Mutations in a minibinder against Rhodoferax TonB

The target is the energy transducer TonB from an unclassified Rhodoferax.

Target sequence: MSAKGTTLPSSQADYLSNPPPPYPPLSLRLNEQGKVVVRVLIGKDGLALDGNIAQSSGFDRLDRAALKAVMAWRYVPGTVDGQARDMWFDVPVHFKPPR

Starting binder sequence: NPDAPLSPEENDLLDELMSASVDRRAAEILAENGLPPPEEVPGGFLQRLRFRVYEYFERYPEGWFERHAAEARRIAAARAQ

Predicted starting complex, target first:
Amino acid sequence: MSAKGTTLPSSQADYLSNPPPPYPPLSLRLNEQGKVVVRVLIGKDGLALDGNIAQSSGFDRLDRAALKAVMAWRYVPGTVDGQARDMWFDVPVHFKPPR
Amino acid sequence: NPDAPLSPEENDLLDELMSASVDRRAAEILAENGLPPPEEVPGGFLQRLRFRVYEYFERYPEGWFERHAAEARRIAAARAQ
């Protein structure tokens, strides 16, 4: 249950169709992988207004790929007392080569 | 010097060129199999298809990486002029 009167943004509603960032081929070749956390300002209209890397994967190319993807995604905006509000939200992105 | 390590700009170009080749081939495979275009397939499916294309290019067309690296150097050199 969310905090009373406040709901957080979401990137995961089925209708959003947010594709994961494409794995950079050079990162695949160099065996770079890991988790990036992108801190994103989600606007009341569900668009990313600003963003930065909150937690680096340790590899700049992965961090940049995550940021680019997350900034292009669509979101369910956060609300306060049922009203959409601009709200910061942390979005984890994992780069792990598929088996 | 063609034997020198790639610069950061050349590496970014290389990654972009390889990504474009992988994306182009993935779209061809979808079309050849009567499947929707990349923007209409599930993202997880597209990512796995892209990975299979990448694996194929790394193994079968010998020199695929090297050809993209050479092109990245050429583009970077042209921009410096």
């Amino acid at each position: 249950m969310s905090a009373k009167g406040t709901t957080l943004p979401s990137s995961q509603a089925d209708y959003l169709s947010n594709p994961p960032p494409p794995y950079p081929p050079l990162s695949l070749r160099l065996n770079e992988q890991g988790k990036v956390v992108v801190r994103v300002l989600i606007g009341k209209d569900g668009l990313a207004l600003d963003g930065n890397i909150a937690q680096s994967s340790g590899f700049d190319r992965l961090d940049r790929a995550a940021l680019k993807a997350v900034m292009a995604w669509r979101y369910v905006p956060g609300t306060v007392d049922g009203q959409a509000r601009d709200m910061w939200f942390d979005v984890p992105v994992h780069f792990k080569p598929p088996r | 010097n063609p034997d020198a390590p790639l610069s950061p700009e050349e590496n970014d170009l290389l990654d972009e060129l390889m990504s474009a080749s992988v994306d182009r081939r993935a779209a061809e495979i979808l079309a050849e199999n009567g499947l929707p275009p990349p923007e209409e397939v599930p993202g997880g499916f597209l990512q796995r298809l892209r990975f299979r294309v990448y694996e194929y290019f790394e193994r079968y067309p010998e020199g695929w990486f090297e050809r993209h690296a050479a092109e990245a150097r050429r583009i970077a050199a042209a921009r410096a002029q």

All structures and binding effects described here are computed predictions, not measurements.

Trial 1 changes R to Y at position 52 of the starting binder, which is the first parent. R52, in helix 2, only grazes target R99. The mutation is predicted to weaken binding greatly. The variant cannot be placed on the target with confidence, and so faint an original contact does not explain so large a loss.

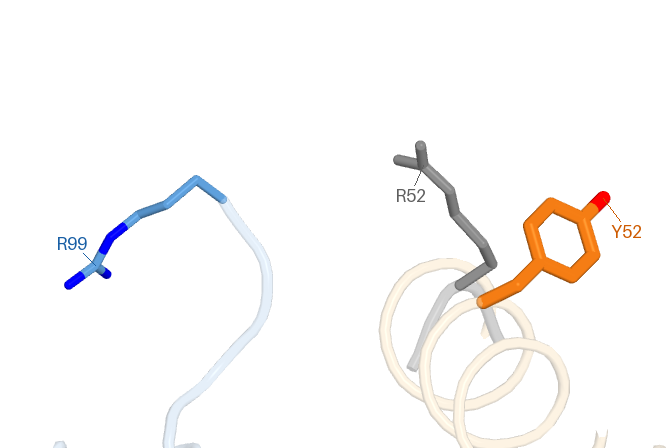
R to Y at position 52 beside target R99, with the old side chain gray, the new one orange and the target residue blue. These views use one predicted model apiece and draw its polar contacts as dashes; the text follows the consensus of the predictions, so the two can differ.

Trial 2 combines R to D at position 50, E to Q at position 58 and E to Q at position 66. Binder E58 forms a salt bridge with target R29, which E66 brushes, while R50 lightly touches target P22 and Y23. If these mutations are made, the binder is expected to bind far worse. No reliable complex emerges. Removing negative charge around target R29 may contribute, but cannot be separated from the charge reversal at position 50.

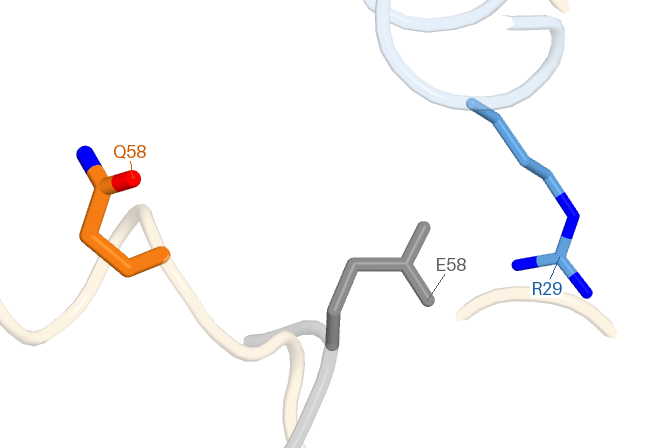
E to Q at position 58 near target R29, with the variant overlaid on the parent's pose.

Trial 3 changes R to K at position 50, E to Y at position 58 and E to R at position 66, again replacing the residues near target P22, Y23 and R29. Predicted binding worsens sharply, and the binder's placement is uncertain. Position 50 stays positive this time, so suspicion falls on the loss of the glutamates near target R29, common to both trials.

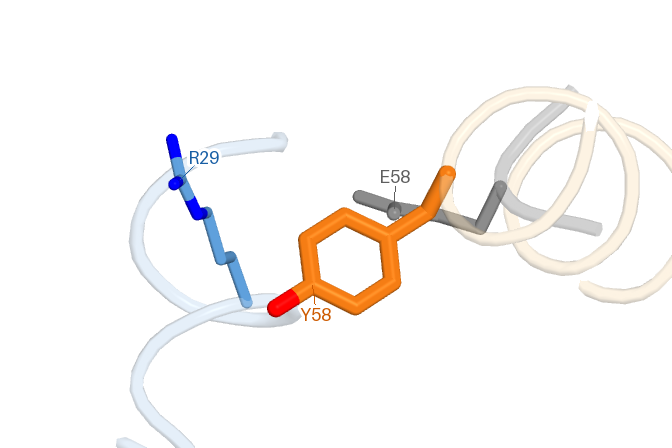
E to Y at position 58, shown with target R29.

Trial 4 changes M to F at position 18, in helix 1, where methionine lies against target P25 and L26. Relative to the parent, the mutation seems to strongly disfavor the modelled complex. There is no dependable structure to inspect, but a rigid ring may not fit where flexible methionine does.

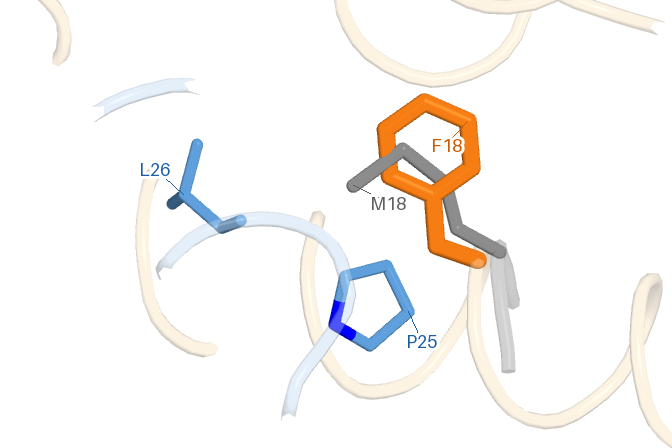
M to F at position 18, shown with target P25 and L26.

Trial 5 changes R to P at position 48, F to I at position 51 and E to K at position 58. Binder R48 grazes target P98, F51 rests on target L28 and P98, and E58 pairs with target R29. Together, these helix 2 mutations disfavor predicted binding. I51 reaches only target P98, and P48 and K58 make no lasting contact, although binder Q47 gains a hydrogen bond to the backbone of target Y23. Reduced packing, the lost salt bridge and a proline within a helix could each contribute.

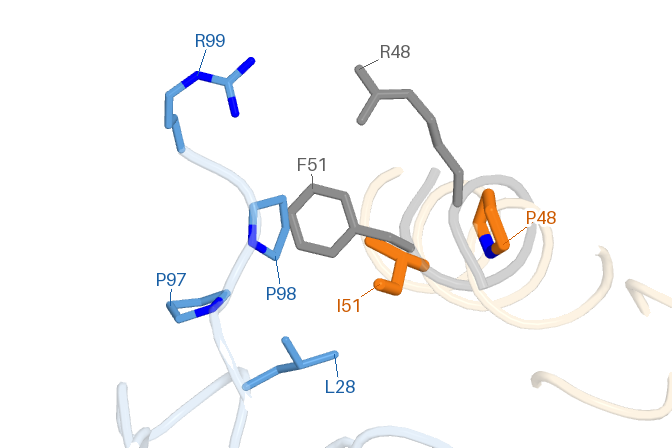
F to I at position 51 and R to P at position 48, with target L28, P97, P98 and R99.

Trial 6 changes F to Y at position 51, whose ring contacts target L28 and P98. The prediction is improved binding, and this variant replaces the starting design as the parent. Y51 keeps the same partners, so the contacts do not explain the gain. Tyrosine preserves the aromatic ring and adds a hydroxyl, which may suit a partly exposed site.

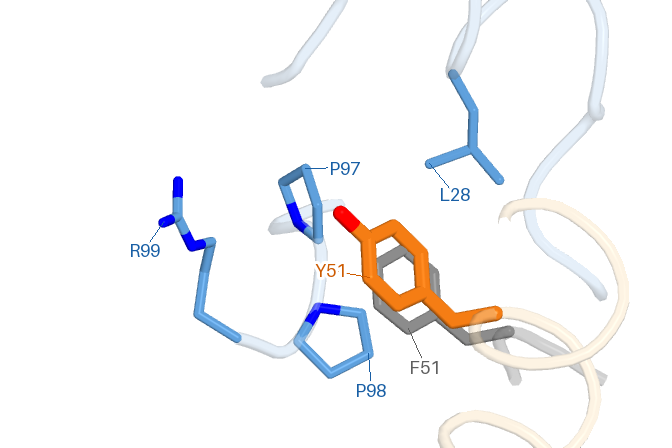
F to Y at position 51, with target L28, P97, P98 and R99.

Trial 7 changes N to L at position 11 and V to I at position 22, both in helix 1. N11 touches target L26, while V22 has no consistent partner. The pair strengthens predicted binding, and both mutations are carried forward. L11 offers target L26 a nonpolar side chain, and the larger I22 reaches target P25. Better hydrophobic coverage is the likely reason, though neither mutation is tested alone.

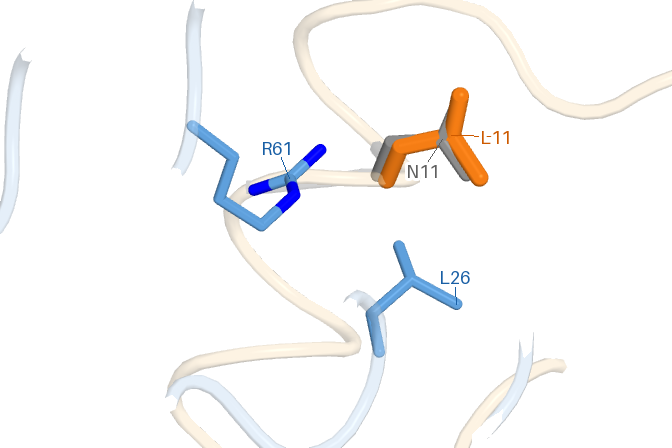
N to L at position 11, with target L26 and R61.

Trial 8 changes F to I at position 65, in helix 3, where phenylalanine lies against target R29. With this mutation, the binder is expected to bind worse, so F65 stays. I65 still touches the arginine, but a branched aliphatic side chain probably serves it less well than an aromatic face, which can attract a positive charge.

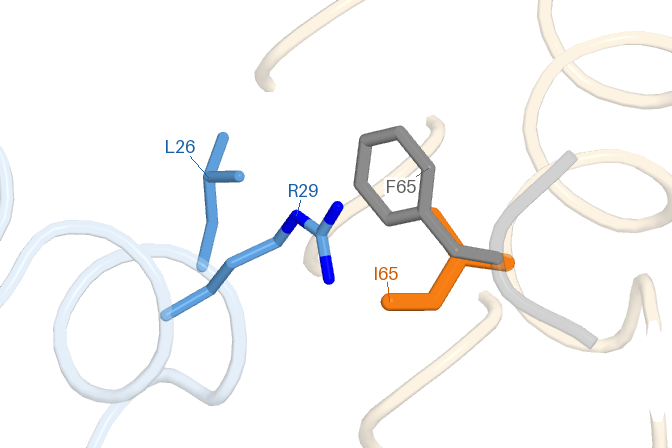
F to I at position 65, with target L26 and R29.

Trial 9 changes M to N at position 18, I to Y at position 22 and F to D at position 65. In the parent, M18 and I22 cover target P25, and F65 meets target R29. The computed consequence is that binding worsens greatly. N18 and Y22 still touch P25, but D65 disengages despite a charge complementary to R29. Binder D15 shifts from target P24 and R61 to P25, binder S19 leaves P25, and binder R50 settles on target P22. More polar side chains seem to disturb the fit, with no single culprit established.

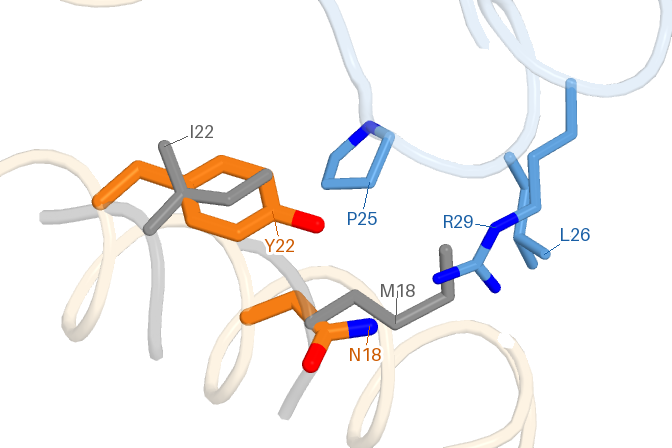
M to N at position 18 and I to Y at position 22, with target P25, L26 and R29.

Trial 10 changes L to D at position 11, Y to F at position 51 and R to A at position 52. L11 contacts target L26, Y51 now spans target L28, P97 and P98, and R52 has no stable partner. Relative to the parent, the set seems to strongly disfavor the predicted complex. D11 trades its packing for a salt bridge with target R61, while binder D12 and D15 lose that arginine and binder L14 picks up target L26. F51 touches only L28 and P98. The new bridge appears to displace an existing one, and the earlier gain from tyrosine is undone.

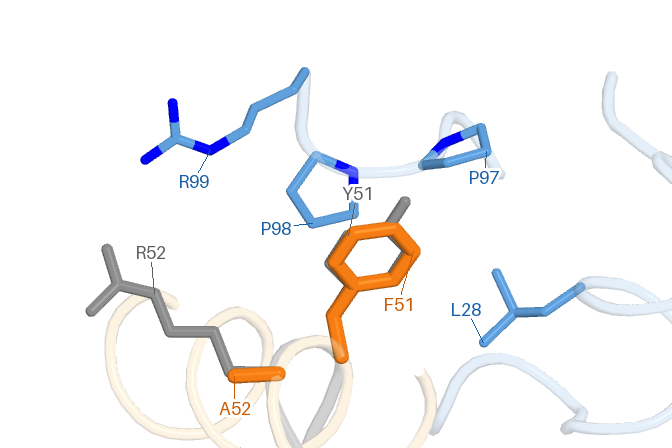
Y to F at position 51 and R to A at position 52, with target L28, P97, P98 and R99.

Trial 11 changes L to K at position 14 and Y to L at position 51. L14 skims target L26, and Y51 lies across target L28, P97 and P98. These mutations in the binding region heavily disfavor modelled binding and leave no trustworthy bound arrangement. As in trial 5, losing the ring at position 51 may matter, but so may a lysine beside a nonpolar target residue.

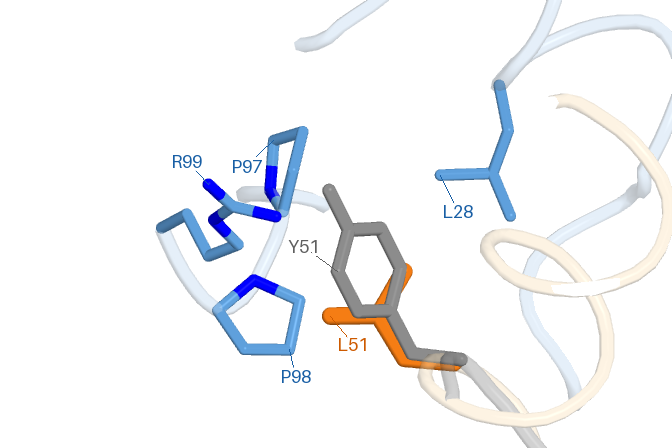
Y to L at position 51, overlaid on the parent's pose, with target L28, P97, P98 and R99.

Trial 12 changes Q to W at position 47 and I to E at position 75. Q47, in helix 2, touches target P20, while I75, in helix 3, has no regular target contact. Computed binding is essentially unaltered, and the parent is kept. W47 contacts target P20, Y23 and P98 and hydrogen bonds to the backbone of target P21. Binder D15 adds target P25, and E75 remains unengaged. The extra contacts may be worth little, or the glutamate may offset them.

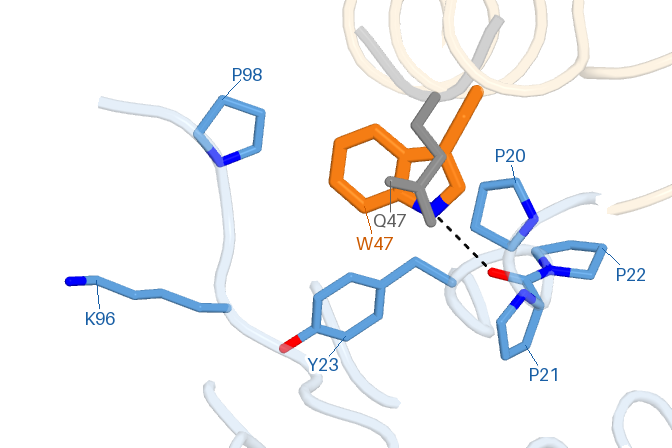
Q to W at position 47, with target P20 through Y23, K96 and P98.

Trial 13 changes Q to W at position 47, R to Y at position 48 and R to E at position 52. Q47 sits on target P20, and neither arginine holds a target contact. The combination strengthens predicted binding and becomes the parent. W47 and binder D15 make the same new contacts as in trial 12, Y48 rests on target P98, and E52 forms a salt bridge with target R99. Aromatic rings suit proline surfaces, and removing two arginines may ease repulsion near R99, but the credit belongs to the set.

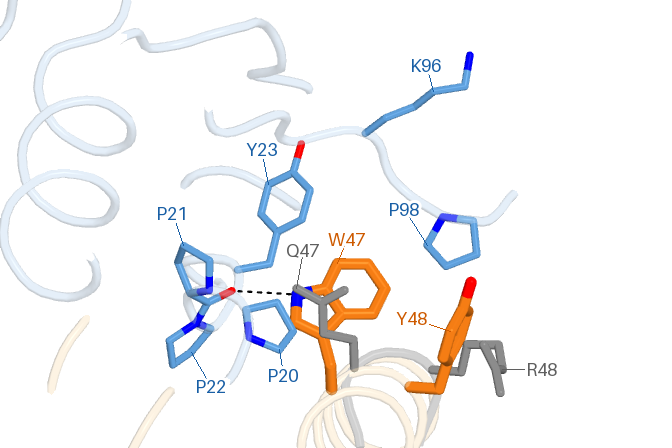
Q to W at position 47 and R to Y at position 48, with target P20 through Y23, K96 and P98.

Trial 14 changes Y to I at position 54 and E to K at position 58. Y54 contacts target P25, L28 and R29 and hydrogen bonds to the R29 backbone, while E58 pairs with that arginine's side chain. If both mutations are made, the binder is predicted to bind worse. I54 keeps only P25 and L28, and K58 merely brushes L28 and R29. Losing the hold on target R29 is the probable cause.

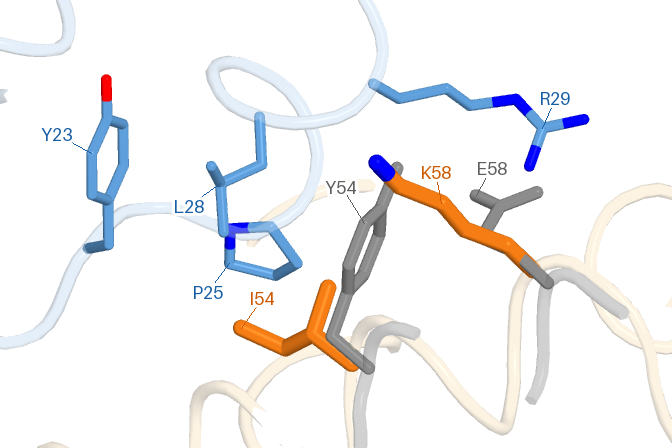
Y to I at position 54 and E to K at position 58, with target Y23, P25, L28 and R29.

Trial 15 changes S to T at position 19, R to V at position 50 and Y to R at position 54. S19 meets target P25, R50 grazes target P22 and Y23, and Y54 holds target P25, L28 and R29. Here modelled binding worsens by a wide margin. T19 hardly reaches P25, V50 has no stable contact, and R54 keeps P25 and L28 but loses R29. Binder D15 gains a salt bridge with target R61 and leaves P24, while binder E52 loses its bridge to target R99. Both replacements for Y54 forfeit its backbone hydrogen bond, which may be part of the cost.

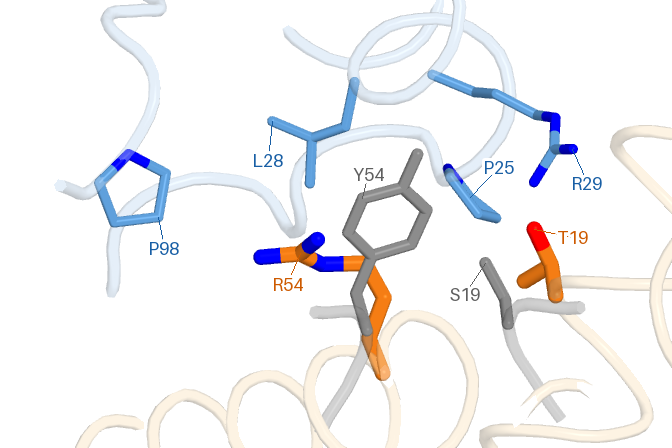
Y to R at position 54 and S to T at position 19, with target P25, L28, R29 and P98.

Trial 16 changes D to N at position 12, in helix 1, where aspartate forms salt bridges with target R61 and R64. Relative to the parent, the mutation seems to leave predicted complex formation about the same, and D12 is retained. N12 hydrogen bonds to both arginines, suggesting that a neutral acceptor can stand in for the charge.

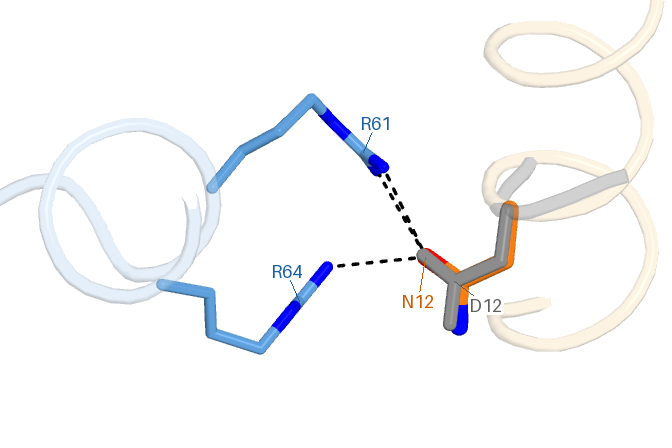
D to N at position 12, with target R61 and R64.

Trial 17 changes D to K at position 12 and R to L at position 50. D12 bridges target R61 and R64, and R50 lightly touches target P22 and Y23. This pair within the binding region strongly disfavors computed binding. K12 engages neither arginine, L50 only grazes P22, and binder D15 loses target P25. Unlike aspartate or asparagine, lysine is probably repelled here, though position 50 may share the blame.

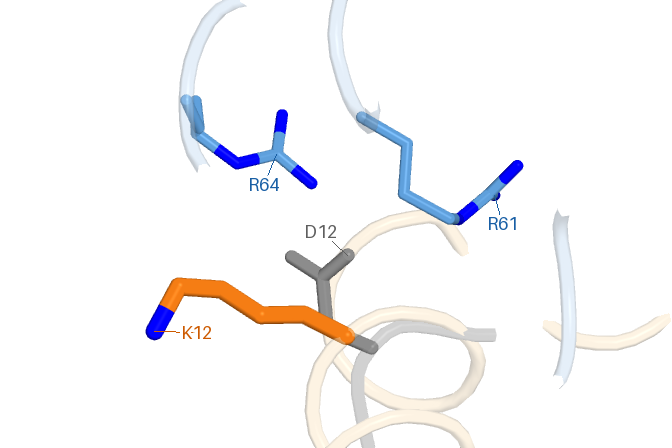
D to K at position 12, with target R61 and R64.

Trial 18 changes Y to A at position 48 and V to A at position 53. Y48 lies on target P98, while V53 has no persistent target contact. The calculation gives impaired binding. Neither alanine engages the target, and binder Y54 loses its packing against target R29. Uncovering P98 is a plausible cause, although V53 may also help support helix 2.

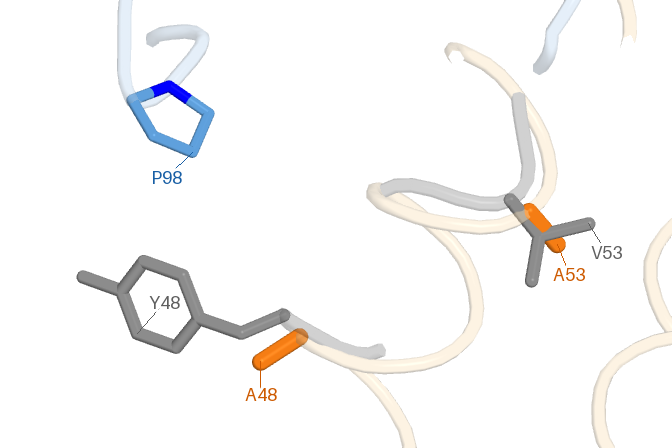
Y to A at position 48 and V to A at position 53, with target P98.

Trial 19 changes W to Q at position 47, E to M at position 58 and P to D at position 61. W47 contacts target P20, Y23, P98 and the P21 backbone, E58 pairs with target R29, and binder P61, in a loop, has no steady partner. The mutations weaken predicted binding. Q47 keeps P20 and hydrogen bonds to the Y23 backbone, M58 touches R29 without a salt bridge, and D61 stays unengaged. Binder D15 loses target P25, and binder E52 loses its bridge to target R99. Less packing and weaker charge pairing probably both count.

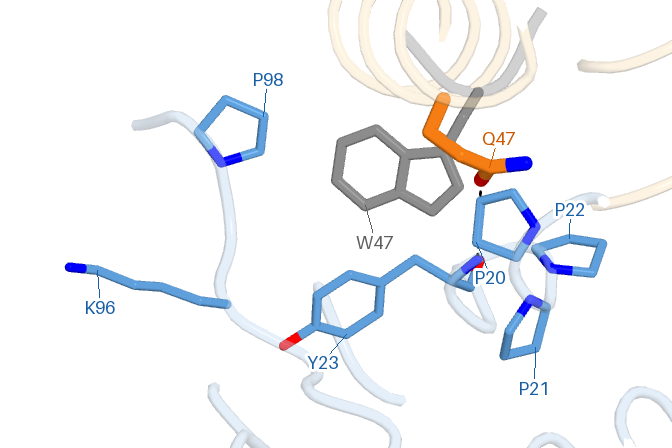
W to Q at position 47, with target P20 through Y23, K96 and P98.

The best design overall comes from trial 13. It carries N to L at position 11, V to I at position 22, Q to W at position 47, R to Y at position 48, F to Y at position 51 and R to E at position 52. It is predicted to bind far better than the starting design, with a confidently modelled interface.

Final binder sequence: NPDAPLSPEELDLLDELMSASIDRRAAEILAENGLPPPEEVPGGFLWYLRYEVYEYFERYPEGWFERHAAEARRIAAARAQ

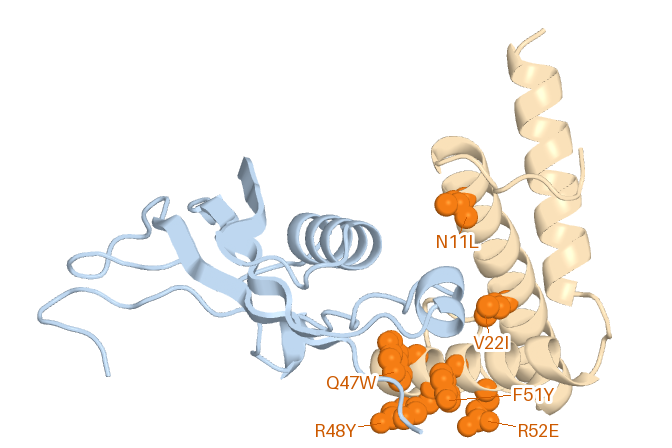
The final complex, with the target pale blue, the binder pale orange and the side chains that differ from the start as orange spheres.

Against this target, the predictions favor a binder that covers exposed prolines and leucines while pairing with the surrounding arginines. On helix 1, that means nonpolar L11, M18 and I22 over target P25 and L26, with S19 alongside and D15 hydrogen bonding to the L26 backbone. On helix 2, it means aromatic W47, Y48, Y51 and Y54 across target P20, Y23, P25, L28 and P98. Of the improvements, only Y51 is isolated by a single mutation.

Target R29 is best served by binder Y54, acidic E58 and aromatic F65 together, and target R99 pairs with binder E52. Target R61 and R64 accept either aspartate or asparagine at binder position 12.

The predictions argue against tyrosine at binder position 52, phenylalanine at 18 and isoleucine at 65, each tested alone. Combined mutations also caution against positive charge at 12 or 58, aspartate at 11, and removing the rings of helix 2. Every variant that replaces binder R50 fares far worse, but always alongside other mutations, so its own role remains uncertain.